Biochemist: A tyrosine juts from a helix on this target, beside an exposed strand. The protein is a DUF3219 domain-containing protein from Paenibacillus, paired here with an 89-residue minibinder.

Target: MTHSDTPVLIRLGDLEIQATQYEDKLFSPSGNSSEPERKWISFDFVITGGQEYHDVTTLLYHPTVEVQVPDRQLQFQAAVHNYFTSVPRLEKDSDTVDVHLELIETIPSNG

Starting binder: QRHRRRRYWIRLQNLGNGRRLFSMVDNDGNSGEMIIERIKDHPDLFSATFIVEDDVEEIIISKSELPNLMDIFIDYVEEYYRRRRRRQQ

How do they meet?

Structural biologist: The structures are all models, so every binding effect is a prediction rather than a measurement. That tyrosine, target Y61, touches binder F22, I36, L66 and L69. The binder's first strand lies along target V80 to V87, and its D75 forms a salt bridge with target R89.

Biochemist: The first step mutates the binder from Y to D at position 8, I to Q at 10 and D to Q at 75. Would that strengthen its grip?

Structural biologist: No, the predicted grip weakens. Y8 and I10 rested on target V87 and Y83, and D75 paired with R89. The variant has no reliable pose, so I can't describe new contacts. Losing nonpolar surface and a charge pair together may explain it. The starting binder remains the working design.

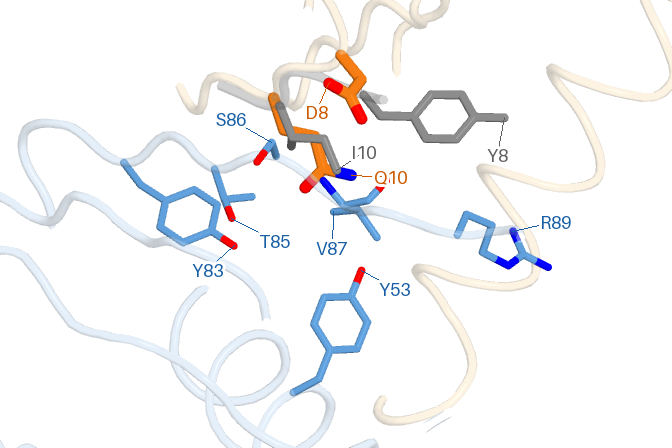
Y to D at 8 and I to Q at 10, overlaid on the earlier pose near target Y83 and V87, with old side chains gray, new ones orange and target residues blue. Dashes in these pictures mark polar contacts in a single prediction; a bond that most other predictions lack is treated as absent in the text.

Biochemist: With I to M at position 74, is binding worse than in the working design?

Structural biologist: No, it's predicted to be better, and M74 is carried forward. On the binder's helix, I74 only grazed target Y53 and R89, whereas the longer, flexible methionine settles against R89. Binder R5 and R7 also gain hydrogen bonds to the target backbone, suggesting that the neighboring segment seats better.

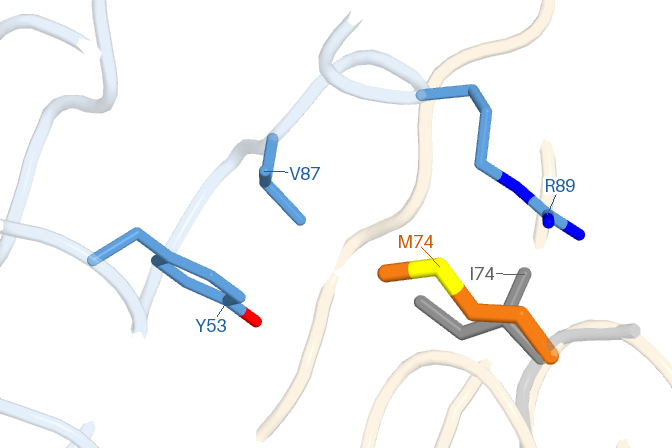
I to M at 74, with target Y53, V87 and R89.

Biochemist: Would you expect R to H at position 5 to destabilize the complex?

Structural biologist: Yes, the modeled complex is less stable. From a binder loop, R5 lay against target P88, hydrogen-bonded to the R89 backbone and formed salt bridges with E91 and D95. Histidine, shorter and mostly uncharged, holds none of these.

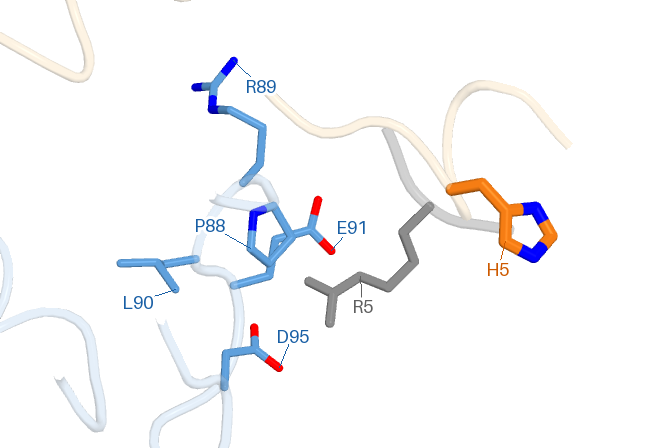
R to H at 5, with target R89, E91 and D95.

Biochemist: What is the impact of R to H at position 5 together with R to Q at 6 and E to D at 78?

Structural biologist: Predicted binding strength decreases. Binder position 6 skims the target either way, and D78 keeps the salt bridge to target R89. The visible damage is again the loss of R5's contacts.

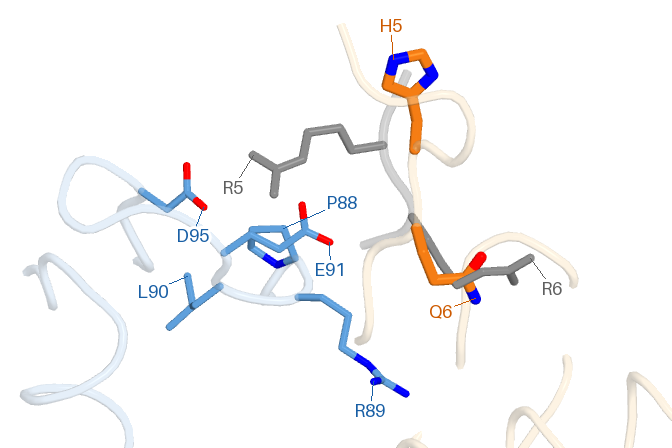
R to H at 5 and R to Q at 6, near target R89, E91 and D95.

Biochemist: Are N to I at position 14, E to L at 33 and K to E at 63 harmful or helpful?

Structural biologist: Helpful, by prediction, and all three join the working design. The contacts don't explain why. I14 gives up a hydrogen bond to the target V80 backbone, position 33 has no stable contact, and position 63 still only brushes target H62.

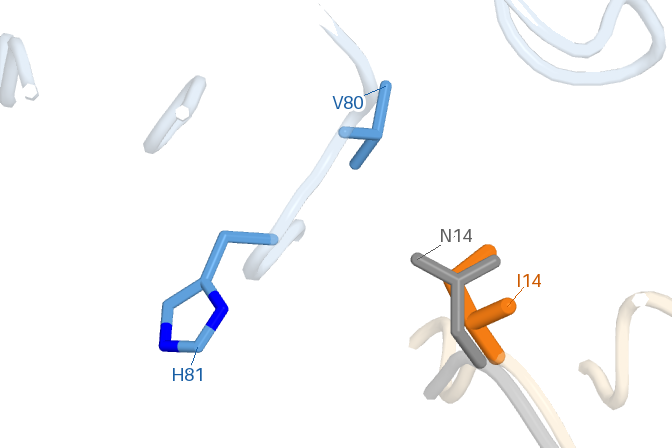
N to I at 14, beside target V80 and H81.

Biochemist: On this new background, what's the likely effect of R to H at position 5?

Structural biologist: Likely a large loss in binding. The salt bridges to target E91 and D95 vanish, and neighboring binder R6 loses its backbone pairing with R89. The arginine seems to pin down the whole loop.

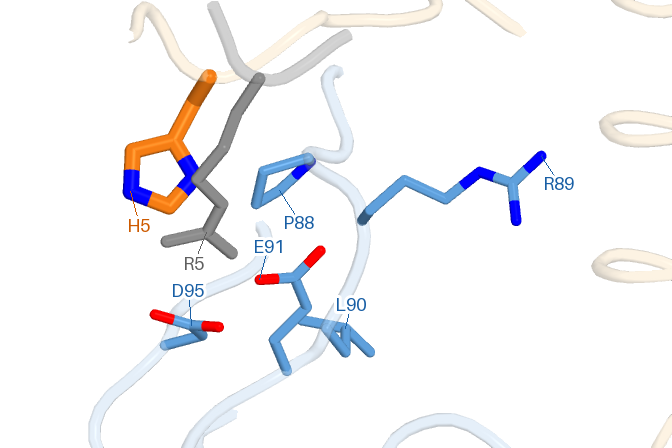
R to H at 5, facing target R89, E91 and D95.

Biochemist: Would P to V at position 67 tighten the grip?

Structural biologist: No, the predicted grip is far weaker. Valine keeps both the packing and the backbone hydrogen bond with target H54, so local contacts don't account for it. Proline's rigid ring may set the shape of this part of the binder's helix.

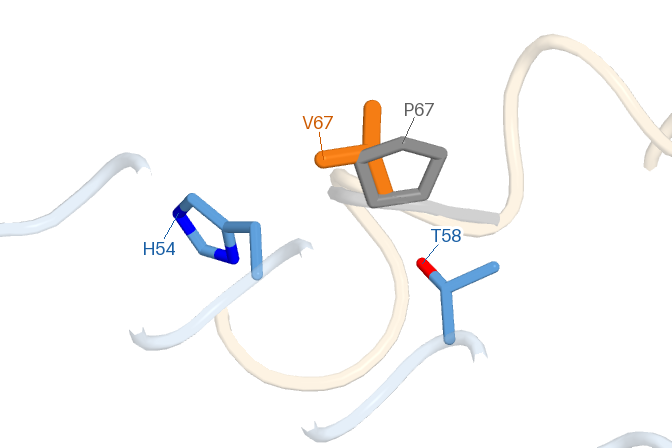
P to V at 67, with target H54 and T58.

Biochemist: Take R to M at position 5, M to F at 34 and E to D at 63. Is that variant worse?

Structural biologist: Yes, much worse in the models. F34 gains contact with target Y61, but D63 drifts from H62, and binder R7 loses its hold on S86 and V87. M5 makes no lasting contact, which suggests that length without charge isn't enough beside the target's acidic loop.

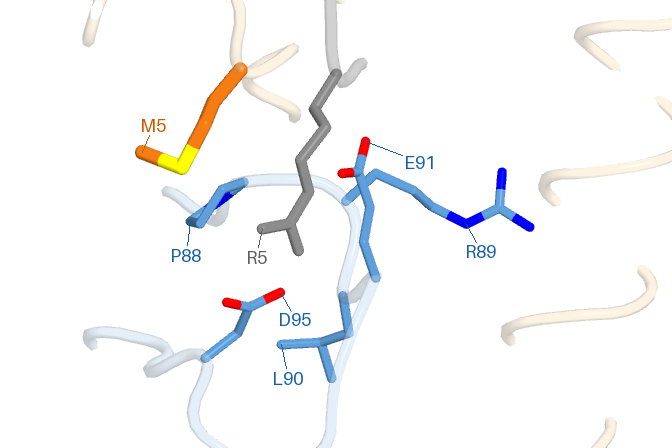
R to M at 5, near target E91 and D95.

Biochemist: Would F to I at position 22, L to I at 66 and M to I at 70 destabilize the complex?

Structural biologist: Yes, severely, according to the prediction. All three original residues packed against target Y61, with F22 also reaching L60, and M70 reaching Y53 and T57. No trustworthy pose emerges for the variant. Isoleucine is hydrophobic too, but branches close to the backbone, so shape probably matters here.

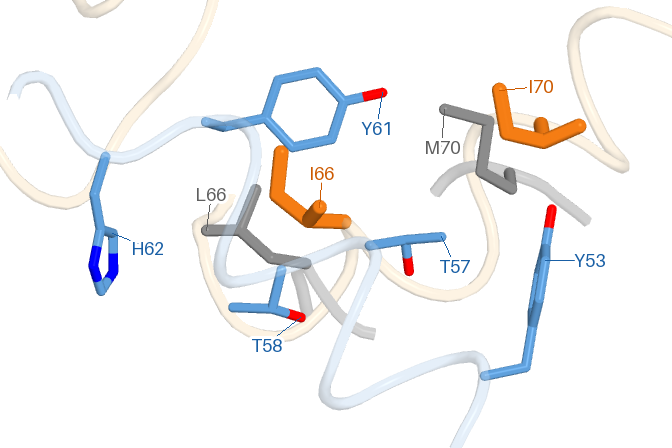
L to I at 66 and M to I at 70, around target Y53, T57 and Y61.

Biochemist: How do W to T at position 9, R to Y at 20 and L to Y at 69 affect binding strength?

Structural biologist: Computed binding strength falls sharply. W9 covered target F84 and S86 and hydrogen-bonded to S86, while little threonine hardly reaches the strand. Y20 trades hydrogen bonds to the L60 and H62 backbone for one to Y61, and Y69 loses leucine's contact with Y61. Any of these could contribute.

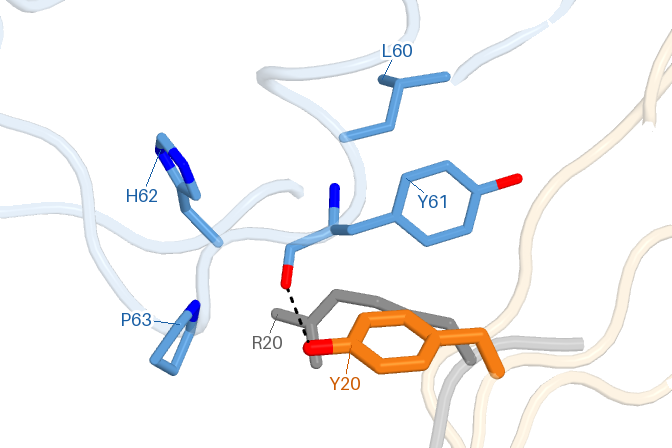
R to Y at 20, with target L60, Y61 and H62.

Biochemist: Is it harmful or helpful to revert I to N at position 14, E to K at 63 and M to I at 74?

Structural biologist: Very harmful, the models say. N14 only grazes the target and K63 loses touch. I74 abandons methionine's packing on target V87 and R89, while binder R5 loses its salt bridges. That fits the earlier gain from M74, though the other reversions may share the blame.

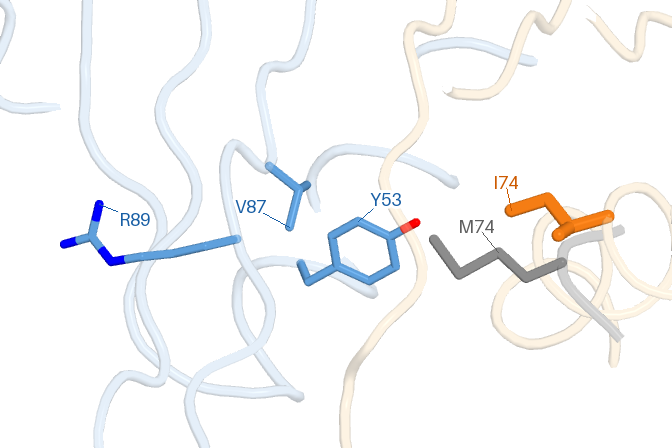
M to I at 74, with target Y53, V87 and R89.

Biochemist: What's the likely effect of R to F at position 6, R to Y at 11 and I to F at 36?

Structural biologist: Likely a large drop in binding. F36 still touches target Y61, but F6 loses the backbone pairing with R89, and Y11 no longer lies against F84. Binder R5's salt bridges go too. Perhaps these rings disturb how the first strand and its loop line up.

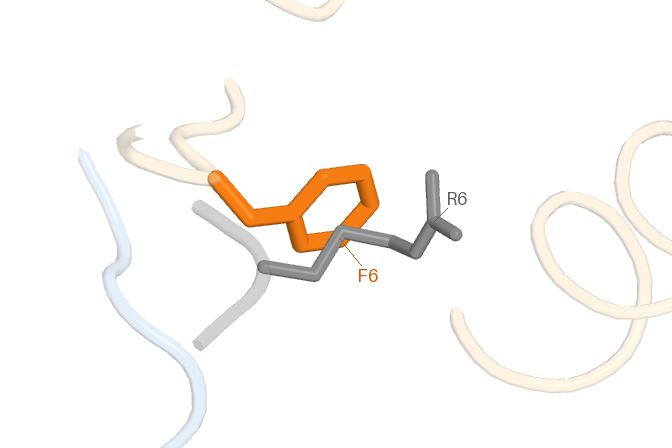
R to F at 6, with no target residue close enough to be drawn.

Biochemist: Would L to Y at position 66 strengthen the hold?

Structural biologist: No, the predicted hold is far weaker. Tyrosine still contacts target Y61, yet binder R6 and R7 lose contacts with R89 and P88. I infer that the bulkier ring shifts the binder enough to loosen a distant part of the interface.

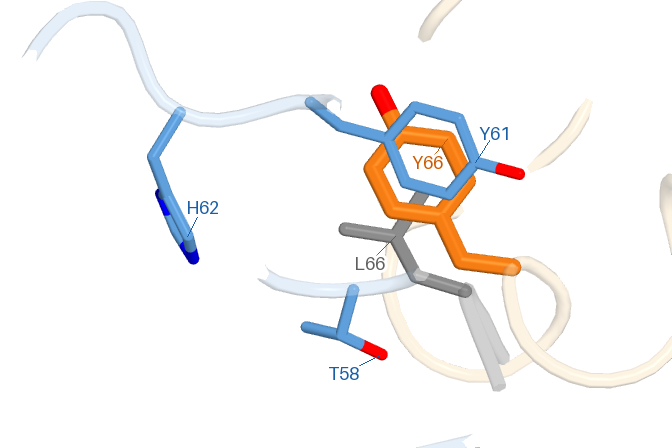
L to Y at 66, with target T58, Y61 and H62.

Biochemist: Does R to F at position 20 bind worse than the working design?

Structural biologist: Yes, it's predicted to be worse. From the binder's second strand, R20 hydrogen-bonded to the backbone of target L60 and H62 and leaned on Y61. Arginine suits the free carbonyls where a helix ends. Phenylalanine has no side-chain donor and merely brushes L60.

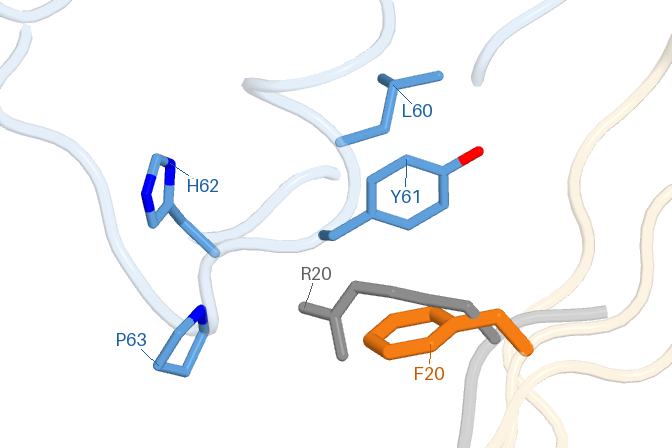
R to F at 20, near target L60, Y61 and H62.

Biochemist: Would you expect I to V at position 36, I to V at 61 and Y to F at 76 to destabilize the complex?

Structural biologist: No, the complex is likely stabilized, and these mutations enter the working design. V36 still meets target Y61, while binder positions 61 and 76 make no steady contact before or after. Binder E63 gains a hydrogen bond to H62, though M70 leaves Y61. Subtle repacking is plausible, but no single mutation can take the credit.

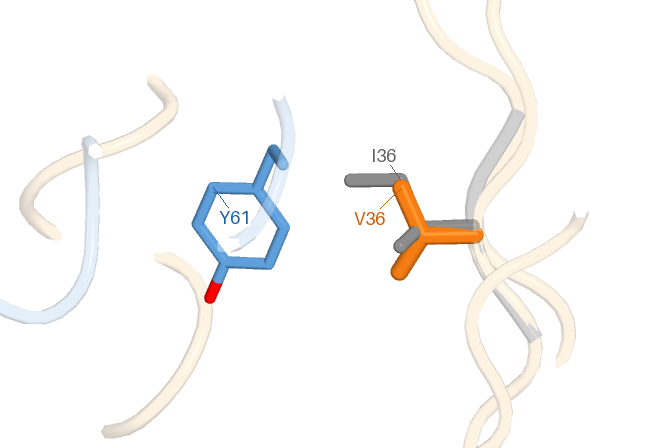
I to V at 36, beside target Y61.

Biochemist: What is the impact of R to S at position 11, P to D at 67 and D to E at 75?

Structural biologist: Predicted binding strength decreases greatly. Short S11 loses arginine's hydrogen bond to target N82 and its packing on F84. D67 still contacts H54, even adding a backbone hydrogen bond, and E75 keeps the R89 salt bridge. I suspect the lost strand contacts and the missing proline, without being able to separate them.

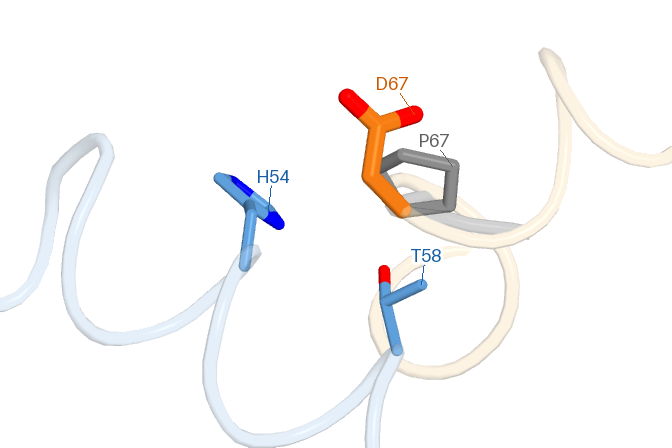
P to D at 67, with target H54 and T58.

Biochemist: In the current working design, is R to H at position 5 harmful or helpful?

Structural biologist: Harmful, as modeled. Histidine forfeits the links to target R89, E91 and D95 while the other contacts hold, which points to R5's own interactions as the cause.

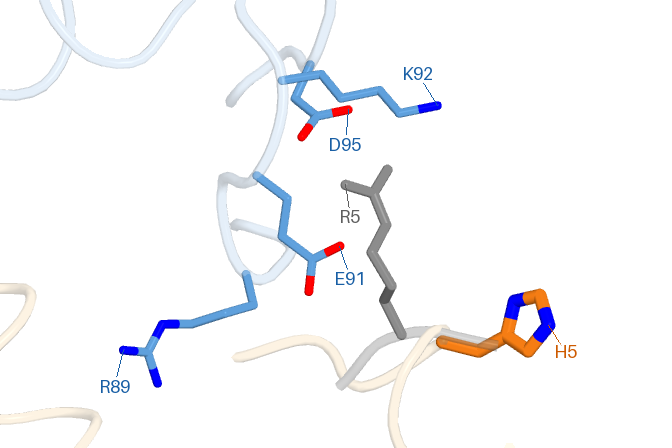
R to H at 5, among target R89, E91, K92 and D95.

Biochemist: What's the likely effect of R to H at position 5 with R to Q at 6 and R to E at 82?

Structural biologist: Likely a large loss. H5 again sits free, and Q6 loses the backbone pairing with target R89. Binder position 82 has no steady contact in either form. The added mutations seem to deepen the damage, perhaps by releasing the loop further.

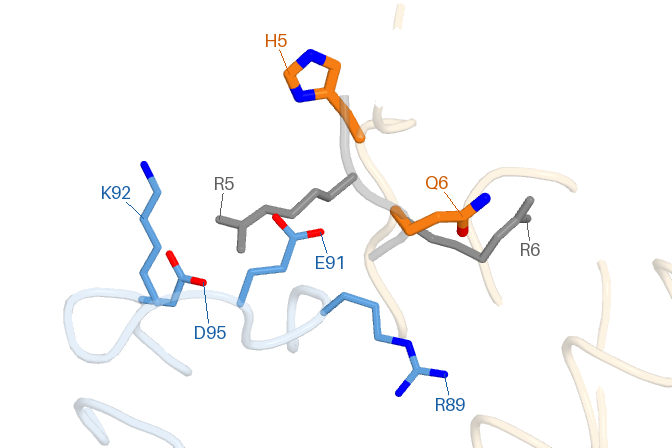
R to H at 5 and R to Q at 6, beside target R89, E91 and D95.

Biochemist: Which design comes out best overall?

Structural biologist: The one carrying I14, L33, V36, V61, E63, M74 and F76. It has a confidently modeled interface and is predicted to bind far better than the start.

Final binder: QRHRRRRYWIRLQILGNGRRLFSMVDNDGNSGLMIVERIKDHPDLFSATFIVEDDVEEIIVSESELPNLMDIFMDFVEEYYRRRRRRQQ

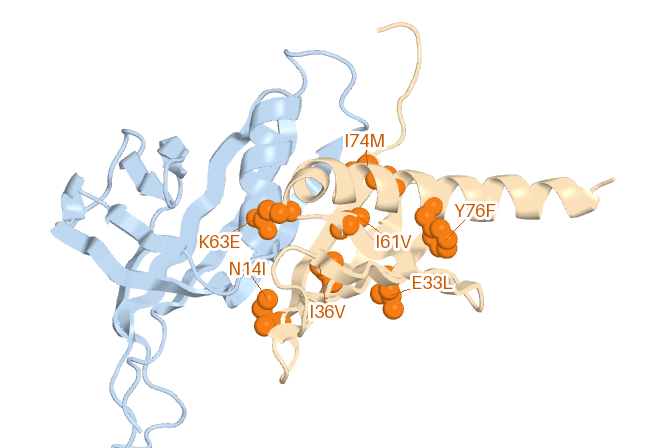
The final complex, with the target pale blue, the binder pale orange and side chains that differ from the start as orange spheres.

Biochemist: So what does this target want from a binder?

Structural biologist: The predictions favor a binder strand paired backbone to backbone with target Y83, T85 and V87, with large side chains such as W9 and R11 covering F84. Around target Y61, they favor closely fitted hydrophobic residues, here F22, V36, L66 and L69, plus arginine at 20 for the nearby backbone and proline at 67 against H54. At the target's loop, they favor a long positive side chain at binder position 5 for E91 and D95, with methionine at 74 and acids at 75 and 78 around R89.

They argue against removing the charge at 5, putting aromatic rings at 20 or 66, or replacing P67. They also disfavor making the first strand's hydrophobic residues polar, although that evidence comes only from combined mutations.